The target is an AAA family ATPase from Cyanophyceae.

Target sequence: MFQKATKTQSKLRLALSGPSGSGKTYSALAIAQHLGKTIALLDTEHGSASKYADRFDFDVCNLDDFHPSNYIKLIKAASSAEYDVIIIDSLSHAWFWELDQTSKAANSFMAWGNVRPLERALVDAMLGSPSHVIATMRTKTEWVIEENAKGKAAPRKIGTAPIQASNIEYEFDLAGELDLNHILTISKSRCPDLSNTTHHHPSKELADRLINWLTDGSPAPESAQSKCDRVKAAREEAGVDTESVRILIKNQFGRTSPKQLTSEQCDQIIELISQR

Starting minibinder sequence: DLDEVRRAFSGEDDPEESMERLFDFIQEAKARGESARDILSTLFRTYREAGSSPAAEDLFLGLWDILPAVFGPEVAGEFGRMILRYAPHFRSS

Predicted starting complex, target first:
Amino acid sequence: MFQKATKTQSKLRLALSGPSGSGKTYSALAIAQHLGKTIALLDTEHGSASKYADRFDFDVCNLDDFHPSNYIKLIKAASSAEYDVIIIDSLSHAWFWELDQTSKAANSFMAWGNVRPLERALVDAMLGSPSHVIATMRTKTEWVIEENAKGKAAPRKIGTAPIQASNIEYEFDLAGELDLNHILTISKSRCPDLSNTTHHHPSKELADRLINWLTDGSPAPESAQSKCDRVKAAREEAGVDTESVRILIKNQFGRTSPKQLTSEQCDQIIELISQR
Amino acid sequence: DLDEVRRAFSGEDDPEESMERLFDFIQEAKARGESARDILSTLFRTYREAGSSPAAEDLFLGLWDILPAVFGPEVAGEFGRMILRYAPHFRSS
């Protein structure tokens, strides 16, 4: 059934790309410290993030096996531990692992059939996290082969690109590229006010704008499971049987279970249970 | 010739001149019958020997566009395998 769309509060999905020396790790931490109090960092860059432990407060896990399932396990563990921000530094190593699988296979088409579900699952774990997620990616200069002024085929520089699966940036709320002067240019933004903006040494100002954008809306709707769990907890505390609660729900709202109620209606049922 | 490859990774020339040297080397090596794997191994070894500066690293990673244009798209897997195998020799962040 269709319902009128309303803006709801959400968590950040930020992609930061840049060449070596652009400050991807530092910038991820500098932004993250203003998004929340607790930060979990997945470090695939040989422990390089630990160099910043005297400047930032974060927990780190070093990841040396780049199978996407290892990323997913750590993302889920950090999510379950209720970290405010998860930093993935770097997402590029999972992609390199995926490419390597296809180079080992006798049939690259079939190898991609095995790899794509793993890539999809990794992306889904990042997007589905209850935490803010910041992922870093390596970039490189992008080249094409074109005729030069002499009519000879030669390489020509056409820009920069992430070393990643095509169009990965469209999975994120924001994507930006850092340069060697530590200027972040926002190349993709679901927040219109941030599209094509630049941020020198990105930190508090950008994070504050992102928080304002992400929290300007209604709290996410309560899940059916959460509604059922709250009513069950109240029933158990009061020593009331399930049938008595079912009757109460029917009498108050004409419904048969908590999942059919609004959160406010569940509050009313809980109050009535507690009065018994 | 390896001297041209060493010069490309030295940082003496601008990036387009450097990549042109690498492209010419790759085409000459292919014409001699060398495989993409052997060419990539030679380029990586020479890149390392030149000191692996940030500019040289970016140039080497640019071969991700050049080698598939010469040999076809399947060579990208060889590149990914090399980056993973020699990950400690590439700069992070």
């Amino acid at each position: 059934m269709f319902q009128k769309a309303t803006k709801t509060q959400s968590k950040l999905r930020l992609a930061l790309s840049g060449p070596s020396g652009s400050g991807k790790t530092y910038s991820a931490l500098a932004i993250a410290q203003h998004l929340g109090k607790t930060i979990a960092l997945l470090d695939t860059e040989h422990g390089s993030a630990s160099k910043y432990a005297d400047r930032f407060d974060f927990d780190v896990c070093n990841l040396d096996d780049f199978h996407p399932s290892n990323y997913i396990k750590l993302i889920k563990a950090a999510s379950s531990a209720e970290y405010d921000v998860i930093i993935i530094d770097s997402l590029s190593h999972a992609w390199f692992w995926e490419l390597d699988q296809t180079s080992k296979a006798a049939n690259s088409f079939m190898a991609w059939g095995n790899v794509r579900p793993l890539e999809r699952a990794l992306v889904d774990a990042m997007l589905g996290s209850p935490s803010h997620v910041i992922a870093t990616m390596r970039t490189k200069t992008e080249w094409v082969i074109e005729e030069n002024a002499k009519g000879k085929a030669a390489p020509r520089k056409i820009g920069t690109a992430p070393i990643q699966a095509s169009n990965i940036e469209y999975e994120f709320d924001l994507a930006g590229e850092l340069d060697l002067n530590h200027i972040l240019t926002i190349s993709k933004s679901r927040c219109p006010d941030l599209s094509n903006t630049t941020h020198h040494h990105p930190s508090k100002e950008l994070a504050d704008r992102l928080i304002n954008w992400l929290t300007d809306g209604s709290p996410a709707p309560e899940s059916a499971q959460s509604k059922c769990d709250r009513v069950k907890a109240a029933r158990e505390e009061a020593g009331v049987d399930t049938e008595s609660v079912r009757i109460l729900i029917k009498n108050q709202f004409g419904r048969t279970s908590p999942k059919q109620l609004t959160s406010e209606q569940c509050d009313q049922i809980i109050e009535l249970i507690s009065q018994r | 010739d390896l001297d041209e490859v060493r010069r490309a990774f030295s940082g003496e020339d601008d990036p387009e001149e450097s990549m042109e040297r690498l492209f010419d080397f790759i085409q000459e090596a292919k014409a001699r019958g060398e495989s993409a794997r052997d060419i990539l191994s030679t380029l990586f070894r020479t890149y390392r020997e030149a000191g692996s500066s940030p500019a040289a690293e970016d140039l080497f990673l640019g071969l991700w566009d050049i080698l598939p244009a010469v040999f076809g798209p399947e060579v990208a897997g060889e590149f990914g395998r090399m980056i993973l195998r020699y990950a400690p020799h590439f700069r992070s962040s």

All structures and binding effects described here are inferred by computation, not observed in experiments.

The first variant makes three replacements in the binder: L59→F, D65→Y and S93→Y. In helix 4, L59 grazes target W143, while D65 forms a salt bridge with target K140, rests against W143 and hydrogen-bonds to its backbone. The C-terminal S93 shares a backbone hydrogen bond with target G21.

Predicted binding is greatly reduced, so the starting design remains the current lead. The variant cannot be placed reliably on the target. Losing the polar contacts of D65 is a plausible cause, but the three effects cannot be separated.

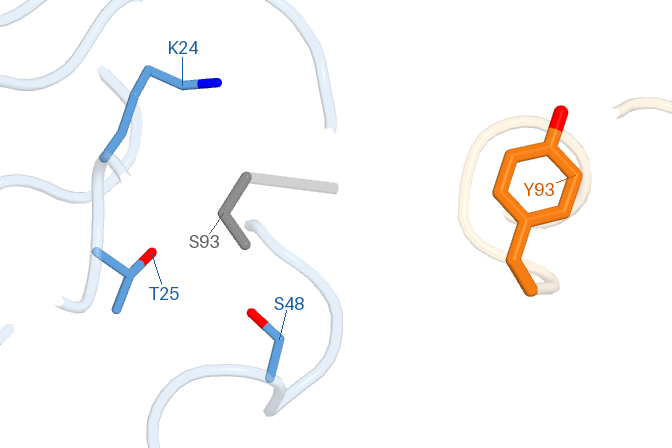
S93→Y, overlaid on the earlier design's pose, with the old side chain in gray, the new one in orange and target K24, T25 and S48 in blue. Only one of the repeated predictions is pictured each time, with dashes for its possible hydrogen bonds; the text counts only contacts that most of the models share.

S52→V changes a binder loop residue that has no lasting contact with the target. The variant scores level with the current lead and is not kept. Valine also makes no stable contact, which probably explains the tie, although binder W64 loses its packing against target I163.

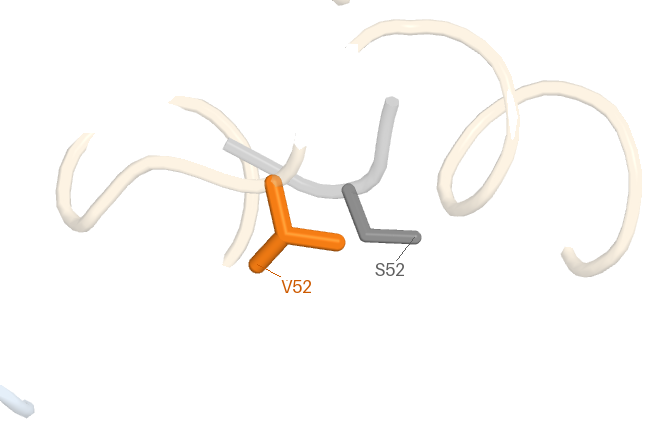
S52→V, with no target residue near enough to show.

In binder helix 2, P15→E replaces a proline that lies against target W143. Predicted binding is essentially unchanged, and the current lead stands. The glutamate keeps the W143 contact and adds packing and a salt bridge with target K157, while binder S92 loses touch with target E45. An exposed charge pair may gain little, since both partners already interact well with water.

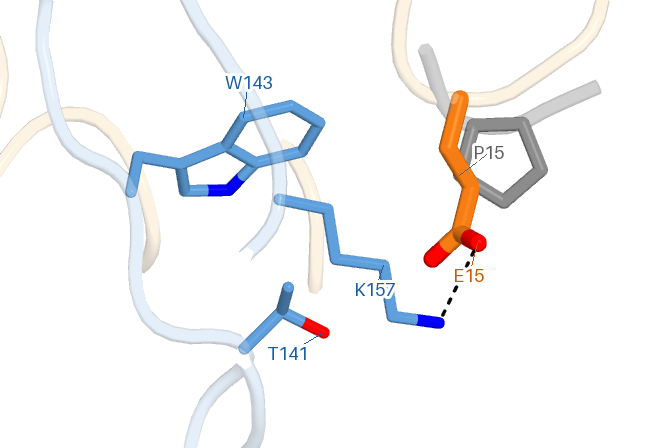
P15→E beside target T141, W143 and K157.

R81→Q removes the charge from a helix 5 residue that leans on target D100. This variant is expected to bind about as well as the current lead, and R81 stays. Glutamine only brushes target D100 and S103, suggesting that the arginine's contact contributes little here.

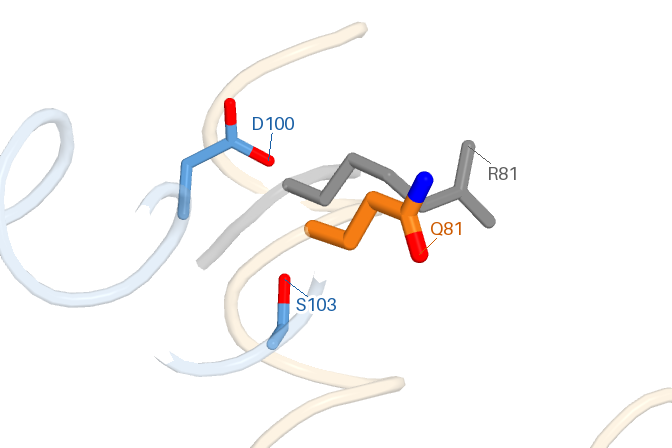
R81→Q near target D100 and S103.

G62→F puts an aromatic ring in helix 4, where the glycine lightly contacts target K140, T141 and W143. The variant scores far below the current lead and is dropped. No dependable binding arrangement emerges. The helix probably passes too close to this target strand to leave room for a ring.

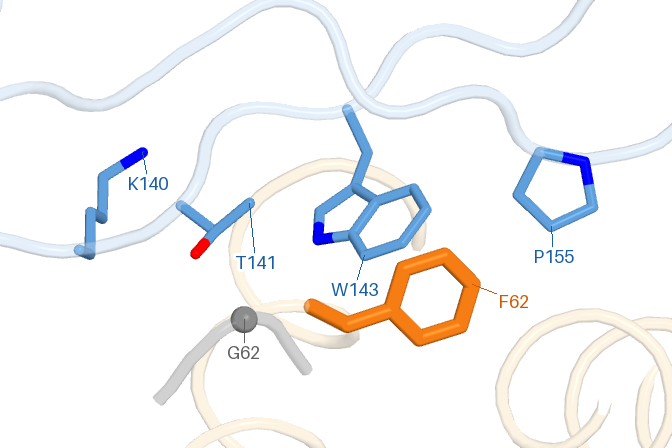
G62→F with target K140, T141, W143 and P155.

M19→E alters a helix 2 methionine nestled against target W143 and P155. The result is expected to be a much weaker binder, so M19 is retained. The modelled complex is too uncertain to give contacts. A likely reason is that the two target rings suit a flexible nonpolar partner, whereas a carboxylate would shed water there without a compensating charge.

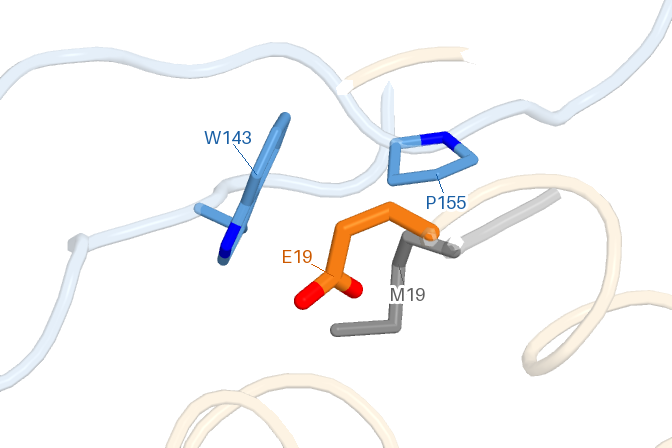
M19→E next to target W143 and P155.

The next variant combines P15→E, P88→E and S93→D. In the binder, P15 rests on target W143, P88 in helix 5 skims target H46, and S93 has its backbone hydrogen bond to target G21.

Predicted binding is improved, and this variant becomes the current lead. E15 again pairs with target K157, and E88 only skims H46. D93 hydrogen-bonds to the backbone of target G21, G23 and K24 and packs against the latter two. This glycine-rich loop resembles a phosphate-binding motif, whose backbone NH groups welcome negative charge. Since P15→E alone is neutral, D93 is a plausible source of the gain, but no variant isolates it.

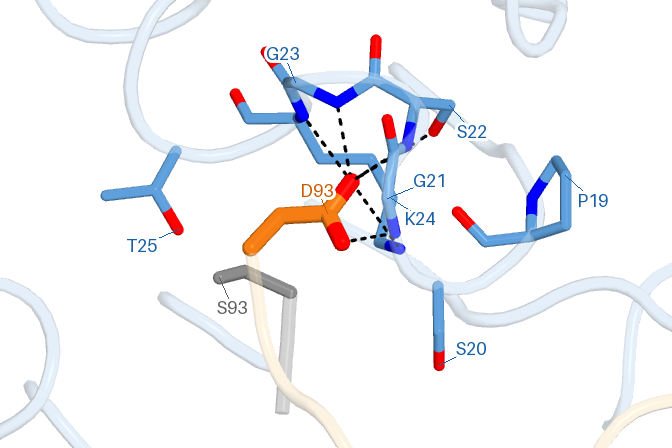
S93→D at the target stretch from P19 to T25.

A50→S adds a hydroxyl in binder helix 3, at a position with no persistent target contact. The variant scores about the same as the current lead and is set aside. Serine finds no steady partner either, as expected for a site outside the interface.

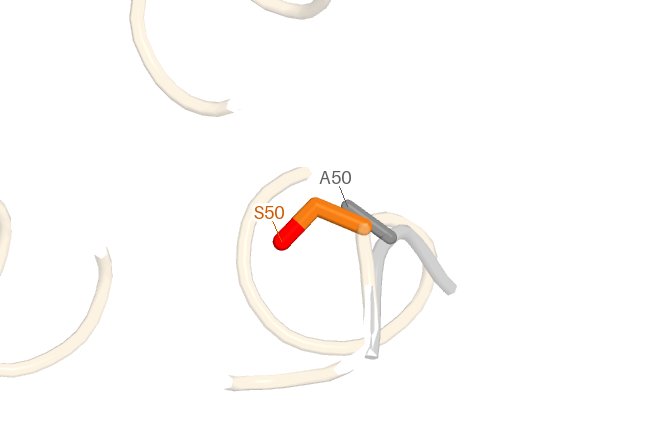
A50→S, with no target residue within drawing distance.

G80→A adds a methyl group in helix 5, where the glycine just reaches target F96. The variant scores above the current lead and takes its place. Alanine packs against target F96 and L99, so it probably fills a small hydrophobic gap. It may also steady the helix, since alanine favors helical structure more than glycine does.

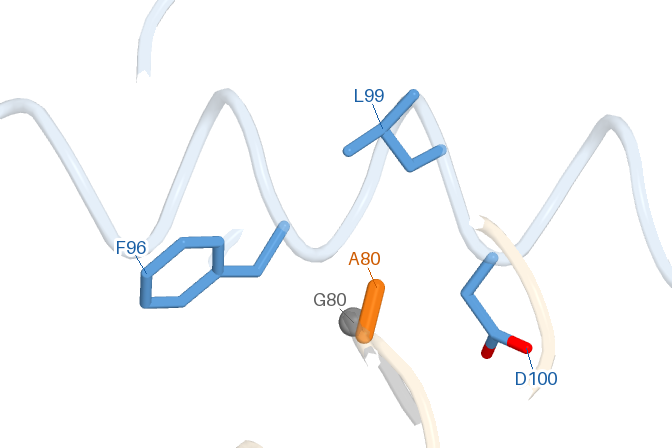
G80→A facing target F96, L99 and D100.

D24→W, D65→V and D93→M together exchange three binder aspartates for hydrophobic residues. D24 in helix 2 forms a salt bridge with target K152, D65 engages target K140 and W143, and D93 sits against target G23 and T25 in the current lead's model.

Predicted binding is sharply reduced, and none of the three is carried forward. W24 has no stable contact, V65 touches K140 and W143 without the salt bridge or hydrogen bond, and M93 only grazes the glycine-rich loop and target Y52. Binder E20 also loses a salt bridge to K152, and binder D58 its hydrogen bond to the backbone of target T141. The combined loss of polar pairing is the likely cause, though each replacement's share is unknown.

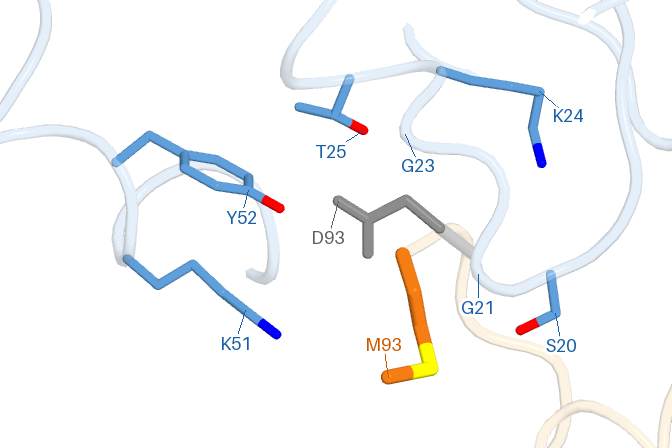
D93→M among target S20, G21, G23, K24, T25, K51 and Y52.

F23→Y modifies a helix 2 ring that lies across target I145, A153, A154 and P155. Predicted binding holds roughly steady, and the current lead keeps F23. Tyrosine preserves these contacts except the one with A153, suggesting that the shared ring does the work and the hydroxyl adds little.

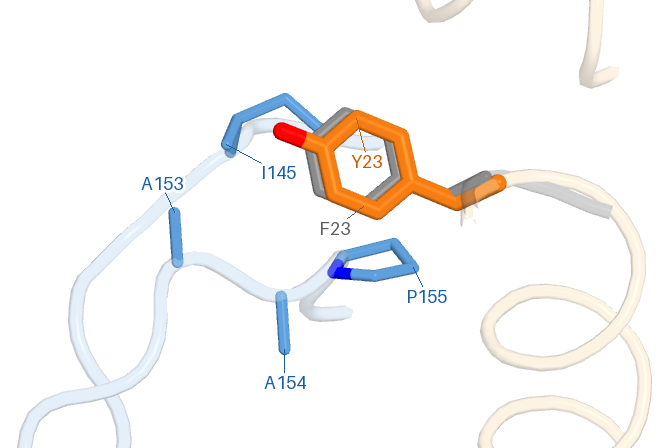
F23→Y alongside target I145, A153, A154 and P155.

Another variant brings together L84→R, E88→Q and F90→Y. In helix 5, L84 nestles among target F66, H93, F96 and W97, while E88 has no lasting contact. F90, in the following loop, hydrogen-bonds through its backbone to target R138.

This combination is expected to be a far weaker binder and is discarded. R84 keeps F96 and W97 and gains a salt bridge to target D100, but loses F66 and H93. Q88 and Y90 make only glancing contacts, and the bond from position 90 to R138 disappears. Nearby, binder A87 shifts from target H46 to F96, while binder A80 and W64 lose their packing on target F96 and I163, respectively. A charge probably fits this aromatic patch poorly, although the other replacements may contribute.

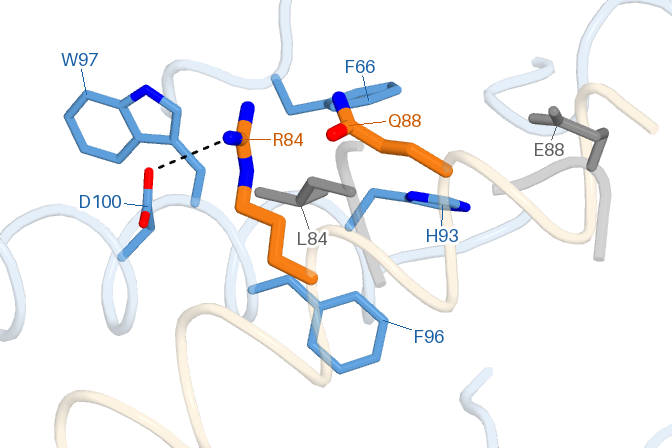
L84→R and E88→Q with target F66, H93, F96, W97 and D100.

W64→F shrinks a helix 4 aromatic that contacts target F96, L99, K140 and I163. The variant is expected to be a stronger binder and becomes the current lead. Phenylalanine touches the same residues, so the contacts do not explain the gain. The smaller ring may simply fit with less strain.

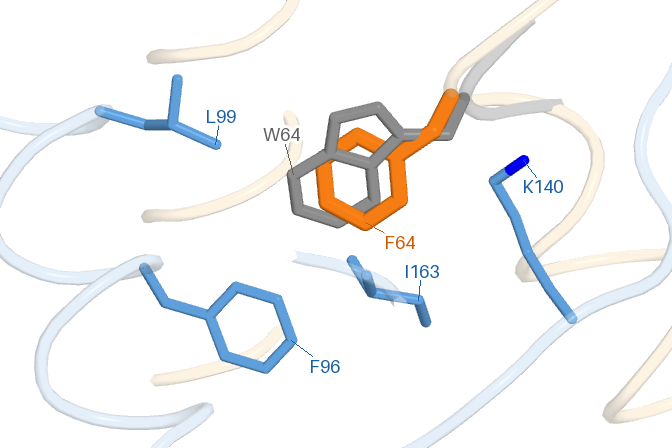
W64→F amid target F96, L99, K140 and I163.

A87→S changes a helix 5 alanine in faint contact with target H46. Predicted binding shows no clear change, and A87 stays. Serine forms a hydrogen bond with H46, but this may only repay the cost of taking the hydroxyl out of water.

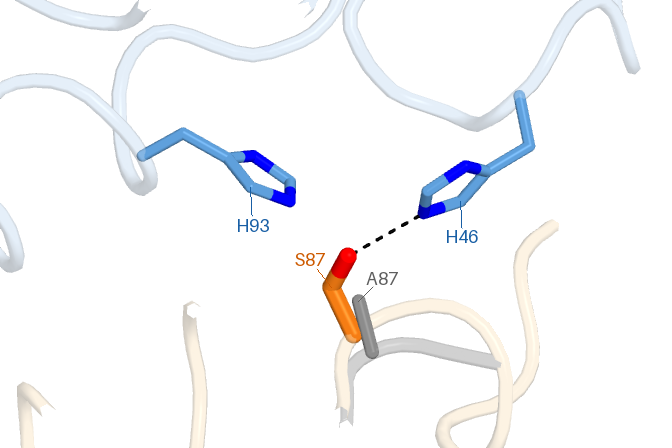
A87→S near target H46 and H93.

The best design overall carries P15→E, W64→F, G80→A, P88→E and S93→D. It is expected to be a much stronger binder than the starting design, and its interface is modelled with confidence.

Final sequence: DLDEVRRAFSGEDDEEESMERLFDFIQEAKARGESARDILSTLFRTYREAGSSPAAEDLFLGLFDILPAVFGPEVAGEFARMILRYAEHFRSD

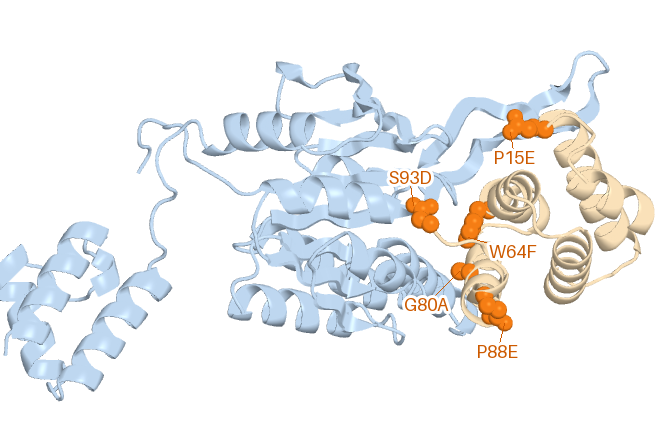
The final complex, with the target in pale blue, the binder in pale orange and the side chains that differ from the start as orange spheres.

The predictions favor a binder that engages three regions of this target. At the hydrophobic patch around target F96, they favor closely fitting nonpolar side chains: binder F64, A80, I83 and L84. Phenylalanine over tryptophan at 64 and alanine over glycine at 80 are the gains traceable to single replacements.

Around target W143 and P155, they favor nonpolar binder M19 and I66 and an aromatic ring at 23, bordered by acidic residues. Binder D65 pairs with target K140, E20 and D24 with K152, and E57 with R138, while binder D58 hydrogen-bonds to target T141. At the target's glycine-rich loop, they appear to favor aspartate at binder position 93, though the evidence for this, as for D24, D65 and L84, comes from combined replacements.

The predictions argue against bulk at binder position 62 and negative charge at 19 and, less certainly, against arginine at 84 or hydrophobic residues in place of the interface aspartates. Changes away from the interface, or an extra polar contact at its edge, make little predicted difference on their own.